# Refining an antibody Fv against an HMA domain-containing protein

The starting design was a 220-residue antibody Fv, modelled against the loops and adjoining strands of an HMA domain-containing protein from Pseudomonadota.

Target: MPVFRVDDMTCGHCVSTITKALQATDKDAKVTVDLAQHLVMVEPTEASAQELNDAITEAGYTPVPLQAASVVAEPVQQRGCCGCR

Starting design: VH: DVQLQESGPSLVKPSQTLSLTCSVTGDSITSDAWSWIRKFPGNRLEYMGFVDQEGGTNYNPSLKSRISITRDTSKNQYYLDLNSVTTEDTATYYCANDRFDYWGQGTLVTVSA VL: DIVLTQSPATLSVTPGNSVSLSCRASQSVDILLHWYQQKSHESPRLLIKYGNELVSGIPSRFSGSGSGTDFTLSINSVETEDFGMYFCQQIFGRPLTFGGGTKLEIK

Predicted complex (target, then binder):
Amino acid sequence: MPVFRVDDMTCGHCVSTITKALQATDKDAKVTVDLAQHLVMVEPTEASAQELNDAITEAGYTPVPLQAASVVAEPVQQRGCCGCR
Amino acid sequence: DVQLQESGPSLVKPSQTLSLTCSVTGDSITSDAWSWIRKFPGNRLEYMGFVDQEGGTNYNPSLKSRISITRDTSKNQYYLDLNSVTTEDTATYYCANDRFDYWGQGTLVTVSA
Amino acid sequence: DIVLTQSPATLSVTPGNSVSLSCRASQSVDILLHWYQQKSHESPRLLIKYGNELVSGIPSRFSGSGSGTDFTLSINSVETEDFGMYFCQQIFGRPLTFGGGTKLEIK
Repeated sequence: MPVFRVDDMTCGHCVSTITKALQATDKDAKVTVDLAQHLVMVEPTEASAQELNDAITEAGYTPVPLQAASVVAEPVQQRGCCGCR
Repeated sequence: DVQLQESGPSLVKPSQTLSLTCSVTGDSITSDAWSWIRKFPGNRLEYMGFVDQEGGTNYNPSLKSRISITRDTSKNQYYLDLNSVTTEDTATYYCANDRFDYWGQGTLVTVSA
Repeated sequence: DIVLTQSPATLSVTPGNSVSLSCRASQSVDILLHWYQQKSHESPRLLIKYGNELVSGIPSRFSGSGSGTDFTLSINSVETEDFGMYFCQQIFGRPLTFGGGTKLEIK
């Protein structure tokens, strides 16, 4: 199961944005988010771990894939959660 | 860097409310989720619950009717209130962030008549 | 609640030898398991995150392996400073839960 640590996911709006981006990438994927742990856990139906990682990145966040050597995280400009403090 | 320290009474009578404070220095409490953990005699650890970055809470269901975790962002402190205590609530209480990389020193609370 | 069963309850070892500590979950927790050391009169110290990620500042003689329900903490060439309690913790499901611990002692 792909698991991502997303340290810049800091509020409920971030959770909603990331969830929508993942579901746009894999419509039937089961997405579980734990804000307190900064974790995004995905049970995909079609998408690869790399595609899910890229979806979180494109949403403006910095995912760190856990235990997955086949996922390459690219440096991105830090945008953070809009309106979150 | 980030430091946590528990404070509060070391002795509480049965049926009273156990109230503890965790003081956080080196970071704002709005930047993380903050939890309470306790260790019973005999080395059993129990996760009690947290207050999150937005002030929302999540409690262990075994404690849900008795527990309250709150915070004061202006003092950079968060709190544990445990109601209606019994001798079975005797434990060392720890505060920690909910990613568990920072822990307080722990404070022993004895519940005794 | 997800129950974590640690074995053995006590492990006696001569310094210089290697040991493995077991943690078994009542259901899959994927990789979402942490390991802690706790010495007498100290707070728990995080050693391993997410099954196998060594925490910065922890000696490389510590390593973690496993996923799903079966996890192992390994200590290569035990040193005298390593004696104490070891706990596993799952962060897959709430409430978060800890194992019952393994006491590592000299002999």

All structures and binding changes described here were computed, not measured. Residues are numbered sequentially along each chain, without an antibody numbering scheme.

The heavy chain covered target Leu35 to His38 and reached Cys11 and Gly12. The light chain lay against a largely nonpolar target patch formed by Met1, Leu39, Met41 and Leu66. From CDR-L3, light Ile91 rested on target Gln37, and light Arg94 formed a salt bridge with target Asp34.

## Mutant 1

Heavy p.Phe100His, light p.Gly51Ile and light p.Arg94Tyr together decreased predicted affinity sharply. Light Tyr94 replaced the salt bridge to target Asp34 with a hydrogen bond and packing. Heavy position 100 and light position 51 lost glancing contacts with target Gln37 and Gln67, respectively, and light Asp30 left target Met1. These modest changes did not readily explain so large a drop. The starting design remained the current lead.

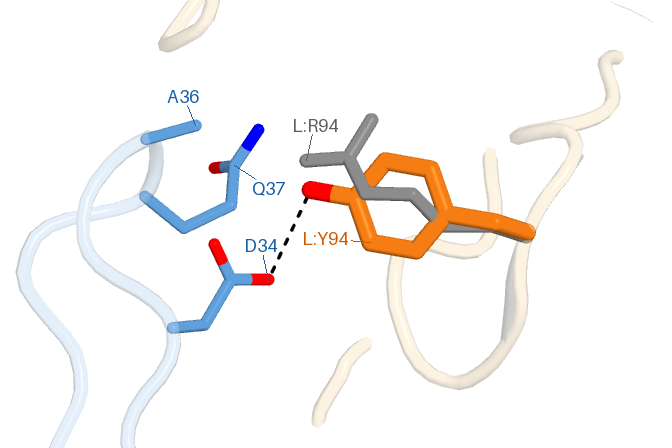
Light p.Arg94Tyr near target Asp34 and Gln37, with the old binder laid onto the new pose, the old side chain gray, the new one orange and target residues blue. Dashes in these pictures mark polar contacts in a single prediction; the text counts only contacts that most of the models share.

## Mutant 2

Light p.Asp30Ile and light p.Arg94Tyr together increased predicted affinity. In CDR-L1, Ile30 kept the contact with target Met1, plausibly suiting that nonpolar side chain better than a carboxylate had. Light Tyr94 packed against target Asp34 and hydrogen-bonded to both Asp34 and Gln37. Target Gln37 also exchanged a backbone partner, heavy Asp98, for light Ile91, while light Phe92 gained contact with target Met41.

Because Tyr94 also appeared in mutant 1, the opposite outcomes pointed to the accompanying substitutions. This mutant became the current lead.

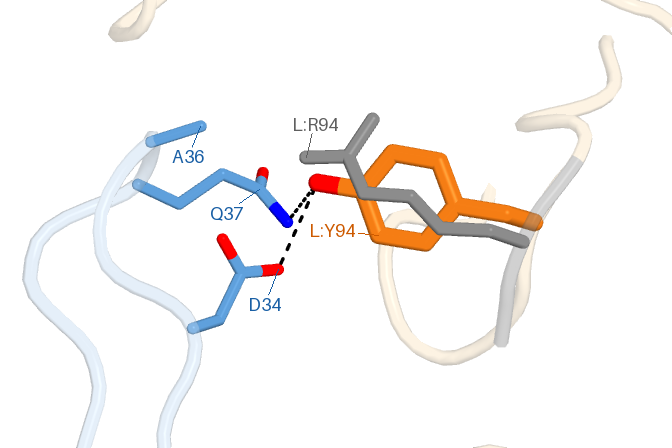
Light p.Arg94Tyr beside target Asp34, Ala36 and Gln37.

## Mutant 3

The combination of heavy p.Gln53Ile, light p.Tyr50Ala and light p.Tyr94Arg ranked far lower than the current lead. It could not be placed reliably on the target, so only the old contacts offered clues. Heavy Gln53, in CDR-H2, had hydrogen-bonded to target His38 and the Leu35 backbone, which an isoleucine side chain cannot do. Alanine removed the CDR-L2 ring that had covered target Leu66, and the reversion removed the tyrosine at target Asp34.

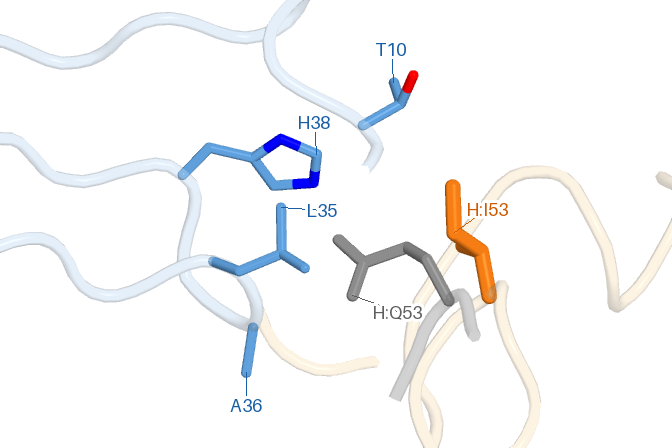
Heavy p.Gln53Ile near target Leu35 and His38, with the mutant laid onto the earlier design's pose.

## Mutant 4

With heavy p.Gln53Asn, light p.Leu32Ile and light p.Asn52Tyr, predicted binding was much weaker. Heavy Asn53 bonded to the backbone of target Thr10 instead of Leu35 and His38, perhaps because asparagine is one methylene shorter than glutamine. Light Ile32 still met target Leu39, and light Tyr52 only grazed target Ser70. Light Ile91 and Tyr94 also lost their hydrogen bonds to target Gln37, suggesting that the disturbance spread beyond the substituted sites.

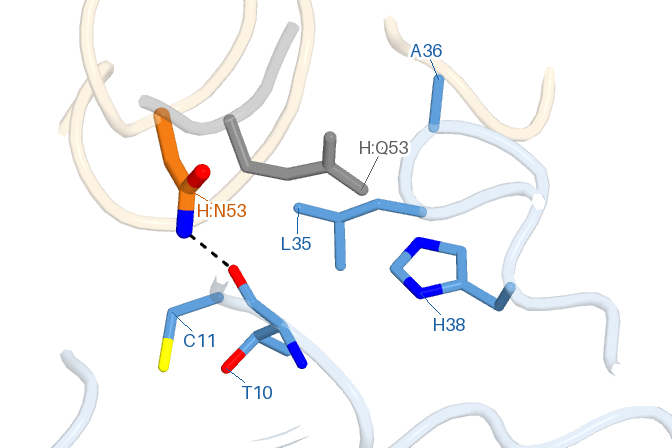
Heavy p.Gln53Asn among target Thr10, Leu35 and His38.

## Mutant 5

Light p.Ile30Ala, p.Leu32Lys and p.Ile91Val were strongly disfavored by the calculation, and no dependable pose emerged. The original side chains had packed against target Met1, Leu39 and Gln37, respectively. Trimming both isoleucines may have loosened the fit, while lysine would have brought a charge to a nonpolar surface.

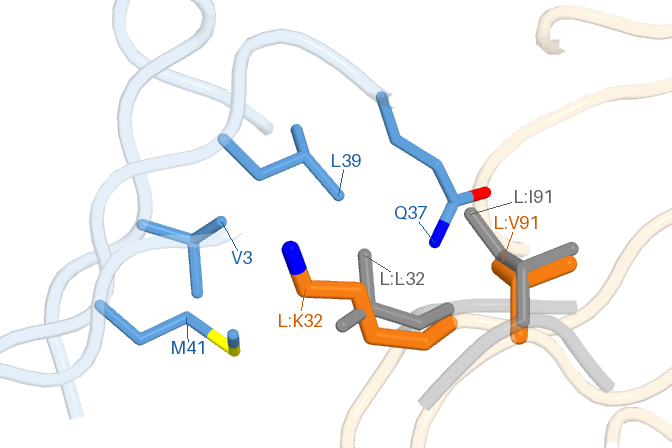
Light p.Leu32Lys and p.Ile91Val near target Gln37, Leu39 and Met41, superimposed on the earlier design's pose.

## Mutant 6

A mutant carrying heavy p.Phe50Leu, heavy p.Asp98Tyr and light p.Gly51Ser ranked lower. Heavy Leu50 preserved the contact with target Ala36, and light position 51 still had no lasting partner. In CDR-H3, Tyr98 retained the aspartate's contact with target Ala36 and hydrogen bond to His38, and added packing against Gln37 and His38. Heavy Glu54 gained contact with target Leu35, whereas heavy Asp32 lost its bond to target His38. Broader contact thus did not ensure a higher rank, and the cause of the decline was unclear.

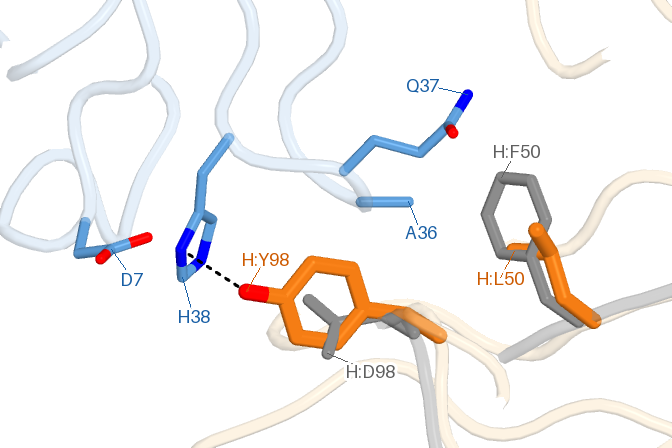
Heavy p.Asp98Tyr and p.Phe50Leu around target Ala36, Gln37 and His38.

## Mutant 7

Pairing heavy p.Gln53Ile with heavy p.Asp98Arg caused a large decrease in predicted affinity. The binder's placement was uncertain. As in mutant 3, isoleucine removed the amide that had engaged target Leu35 and His38. Arginine also put a longer, oppositely charged side chain where aspartate had met target Ala36 and His38. Either change could have been responsible.

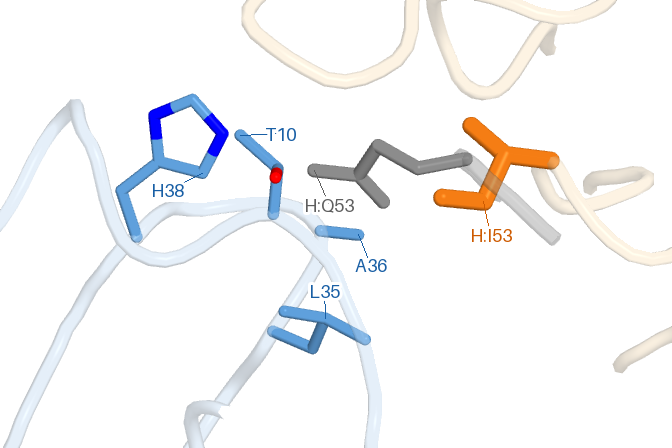
Heavy p.Gln53Ile with target Thr10, Leu35, Ala36 and His38.

## Mutant 8

Light p.Ile30Phe, p.Ile31Trp and p.Tyr94Arg made predicted binding far weaker, leaving no trustworthy model of the complex. Light Ile30 had lain against target Met1, and light Ile31 against target Leu66 and Gln67. Adjacent aromatic rings may have been too bulky there, although the simultaneous loss of light Tyr94, which had bonded to target Asp34 and Gln37, prevented a clean test of size.

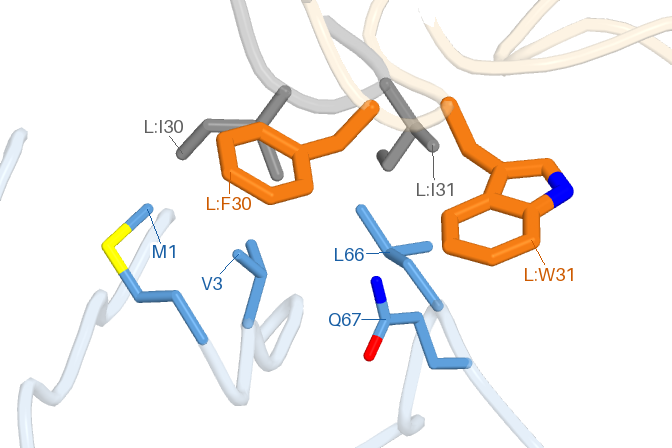
Light p.Ile31Trp and p.Ile30Phe with target Met1, Val3, Leu66 and Gln67.

## Mutant 9

With heavy p.Gly56Asn, light p.Ile31Val and light p.Val55Ala, predicted binding was stronger. The smaller light Val31 kept its packing against target Leu66 but gave up Gln67. Neither of the other sites had a persistent target contact before or after. Heavy Glu54 gained target Leu35 and heavy Asp32 lost its bond to target His38, but both shifts had also occurred in the lower-ranked mutant 6. The contacts therefore left the gain unexplained. All three substitutions were carried into the current lead.

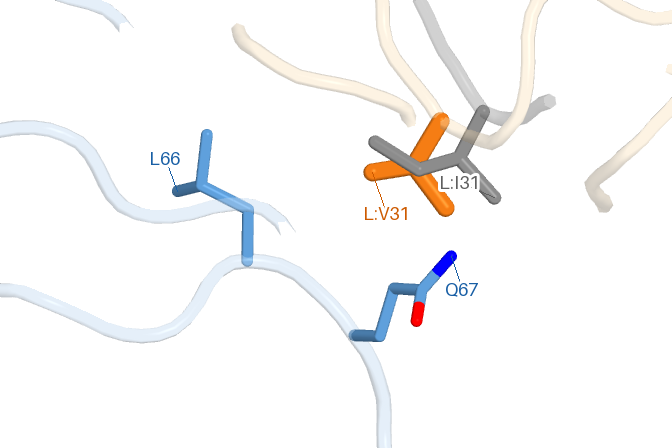
Light p.Ile31Val beside target Leu66 and Gln67.

## Mutant 10

Heavy p.Asp52Asn with light p.Leu32Arg ranked far below the current lead and yielded no reliable pose. Heavy Asp52 had only brushed target Leu35, whereas light Leu32 had nestled against target Val3 and Leu39. Burying a charge among such residues is costly, so arginine seemed the likelier cause, echoing the lysine in mutant 5. Neither was tested alone.

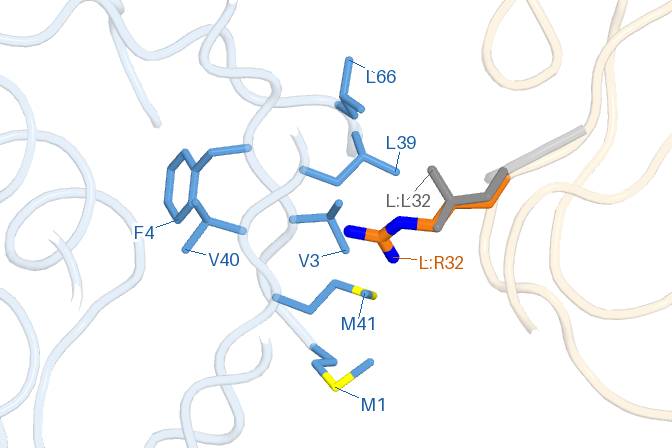
Light p.Leu32Arg near target Val3, Leu39 and Met41, overlaid on the earlier design's pose.

## Mutant 11

Heavy p.Ser31Arg and light p.Ile30Thr left predicted affinity essentially unchanged. In CDR-H1, where serine had lacked a steady partner, Arg31 approached the similarly charged target Arg85. Light Thr30 only skimmed target Met1 and Val3, where isoleucine had packed against both and Gln67. Light Val31 picked up target Gln67, possibly compensating. Light position 30 evidently allowed some variation, but neither substitution was kept.

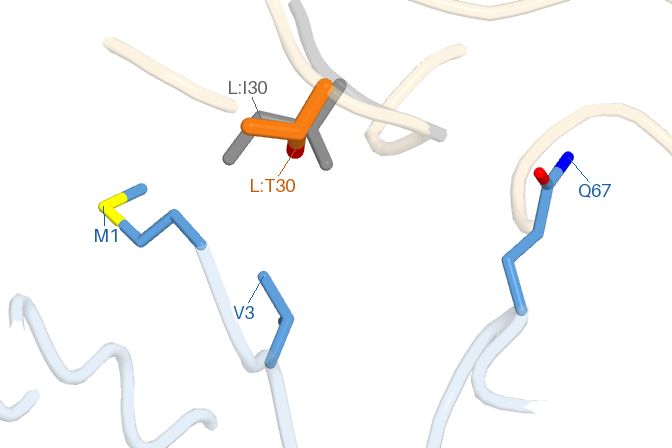
Light p.Ile30Thr beside target Met1, Val3 and Gln67.

## Mutant 12

Light p.Tyr50Phe and p.Tyr94Phe, each removing just a hydroxyl group, decreased predicted affinity greatly. Light Phe50 maintained packing against target Arg5 and Leu66 and added Leu39. Light Phe94, however, lost both the hydrogen bond and the packing with target Asp34. Heavy Asp98 gained a bond to target Gln37 without rescuing the mutant. The pattern implicated the hydroxyl of light Tyr94, though a role for that of Tyr50 could not be excluded.

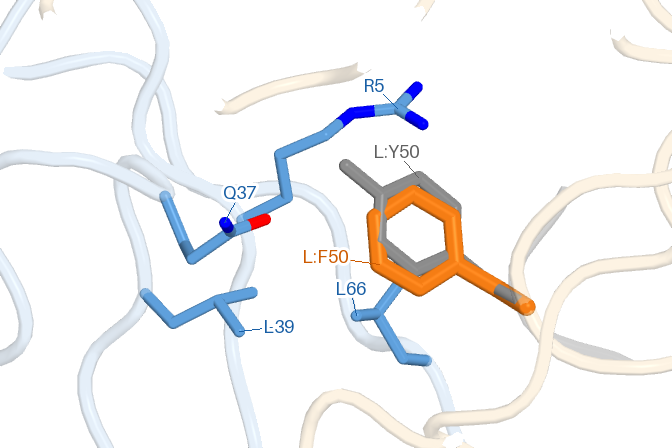
Light p.Tyr50Phe among target Arg5, Leu39 and Leu66.

## Mutant 13

Heavy p.Asp52Tyr and light p.Tyr50Leu were heavily disfavored by the calculation. Light Leu50 still reached target Arg5 and Leu66, and the larger changes lay in CDR-H2. Heavy position 52 lost its faint contact with target Leu35, heavy Gln53 switched from the backbone of target Leu35 to that of Thr10, and heavy Glu54 released target Cys11 and Gly12. The bulky tyrosine may have displaced its neighbors, showing how a residue with little direct contact could still matter.

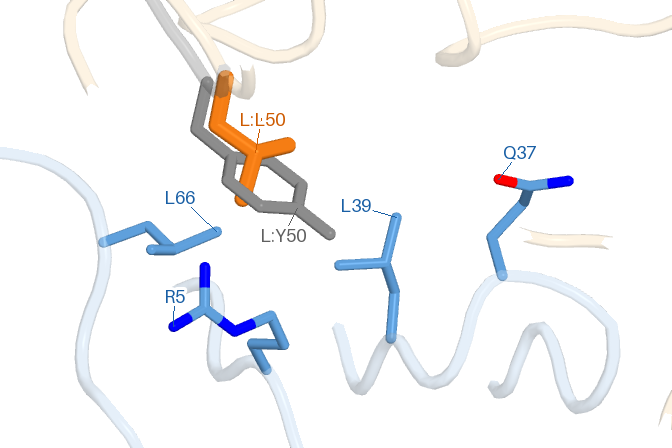
Light p.Tyr50Leu among target Arg5, Leu39 and Leu66.

## Mutant 14

After heavy p.Glu54Leu, light p.Leu32Val and light p.Tyr50Glu, predicted binding was much weaker, and the pose was unresolved. Leucine lacked the carboxylate of heavy Glu54, which had hydrogen-bonded to the backbone of target Gly12. Valine offered less reach toward target Val3 and Leu39. Light Glu50 might have paired with target Arg5, but it sacrificed the ring that had covered Arg5 and Leu66.

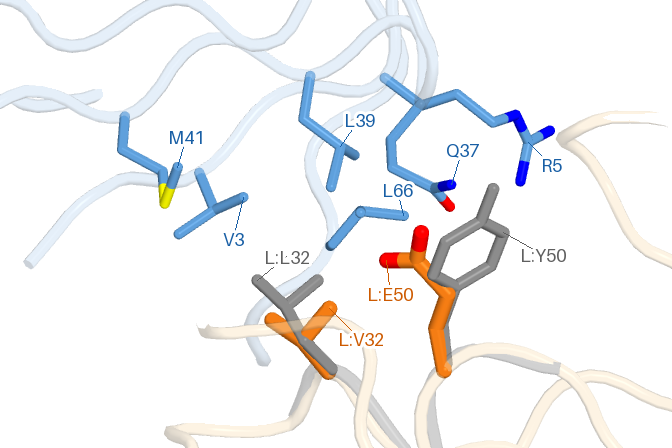
Light p.Tyr50Glu and p.Leu32Val near target Val3, Arg5, Leu39 and Leu66, placed on the earlier design's pose.

## Mutant 15

Heavy p.Asp98Asn, heavy p.Asp101Glu and light p.Gly93Asp together ranked higher. Heavy Asp98 had packed against target Ala36, whereas asparagine made only marginal contact with Ala36 and Gln37. The other two sites had no consistent target partner in either design. Neighboring heavy Arg99 gained packing against target Gln37, so a small adjustment of CDR-H3 may have helped, but no single substitution could be credited. All three were retained.

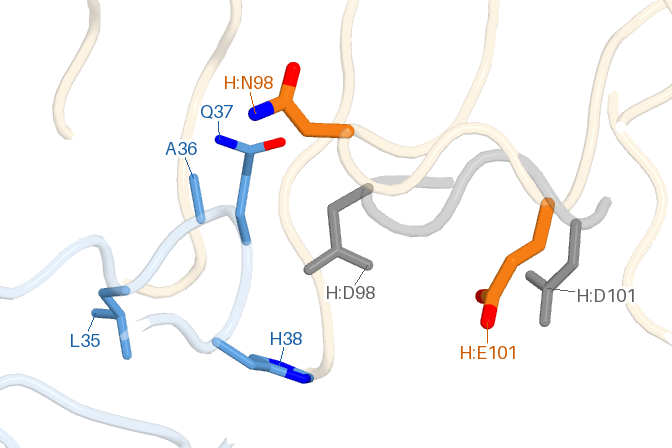
Heavy p.Asp98Asn and p.Asp101Glu with target Ala36, Gln37 and His38.

## The resulting design

Mutant 15 was the best design overall, combining its own substitutions with those of mutants 2 and 9. It ranked far higher than the starting design, and its interface was predicted with confidence.

Final design: VH: DVQLQESGPSLVKPSQTLSLTCSVTGDSITSDAWSWIRKFPGNRLEYMGFVDQEGNTNYNPSLKSRISITRDTSKNQYYLDLNSVTTEDTATYYCANNRFEYWGQGTLVTVSA VL: DIVLTQSPATLSVTPGNSVSLSCRASQSVIVLLHWYQQKSHESPRLLIKYGNELASGIPSRFSGSGSGTDFTLSINSVETEDFGMYFCQQIFDYPLTFGGGTKLEIK

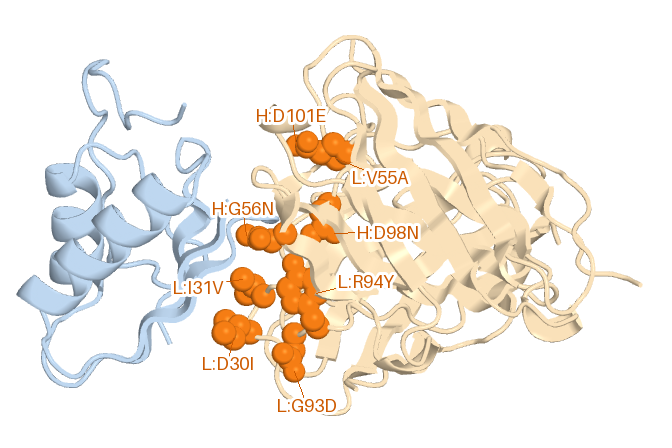
The whole final complex, with the target pale blue, the binder pale orange and side chains that differ from the start as orange spheres.

Along target Asp34 to His38, the predictions favored well-placed hydrogen bonds backed by packing: light Tyr94 at Asp34, heavy Gln53 at the Leu35 backbone, heavy Ala33 and Phe50 over Ala36, light Ile91 at Gln37, and heavy Arg99 against Gln37 and His38. Polar heavy Glu54 extended this surface to target Cys11 and Gly12.

On the target's nonpolar patch, they favored moderately sized aliphatic side chains at light positions 30 to 32, especially leucine at 32, with threonine tolerated at 30. Aromatic residues flanked these, with light Phe92 on target Met1 and Met41 and light Tyr50 on target Arg5 and Leu66. Light Glu53 supplied a salt bridge to target Arg5.

The predictions disfavored mutants with a charge at light 32, large rings at light 30 and 31 or heavy 52, or replacements of heavy Gln53, light Tyr50 or light Tyr94. Because every mutant combined substitutions, these preferences remained inferences about individual positions.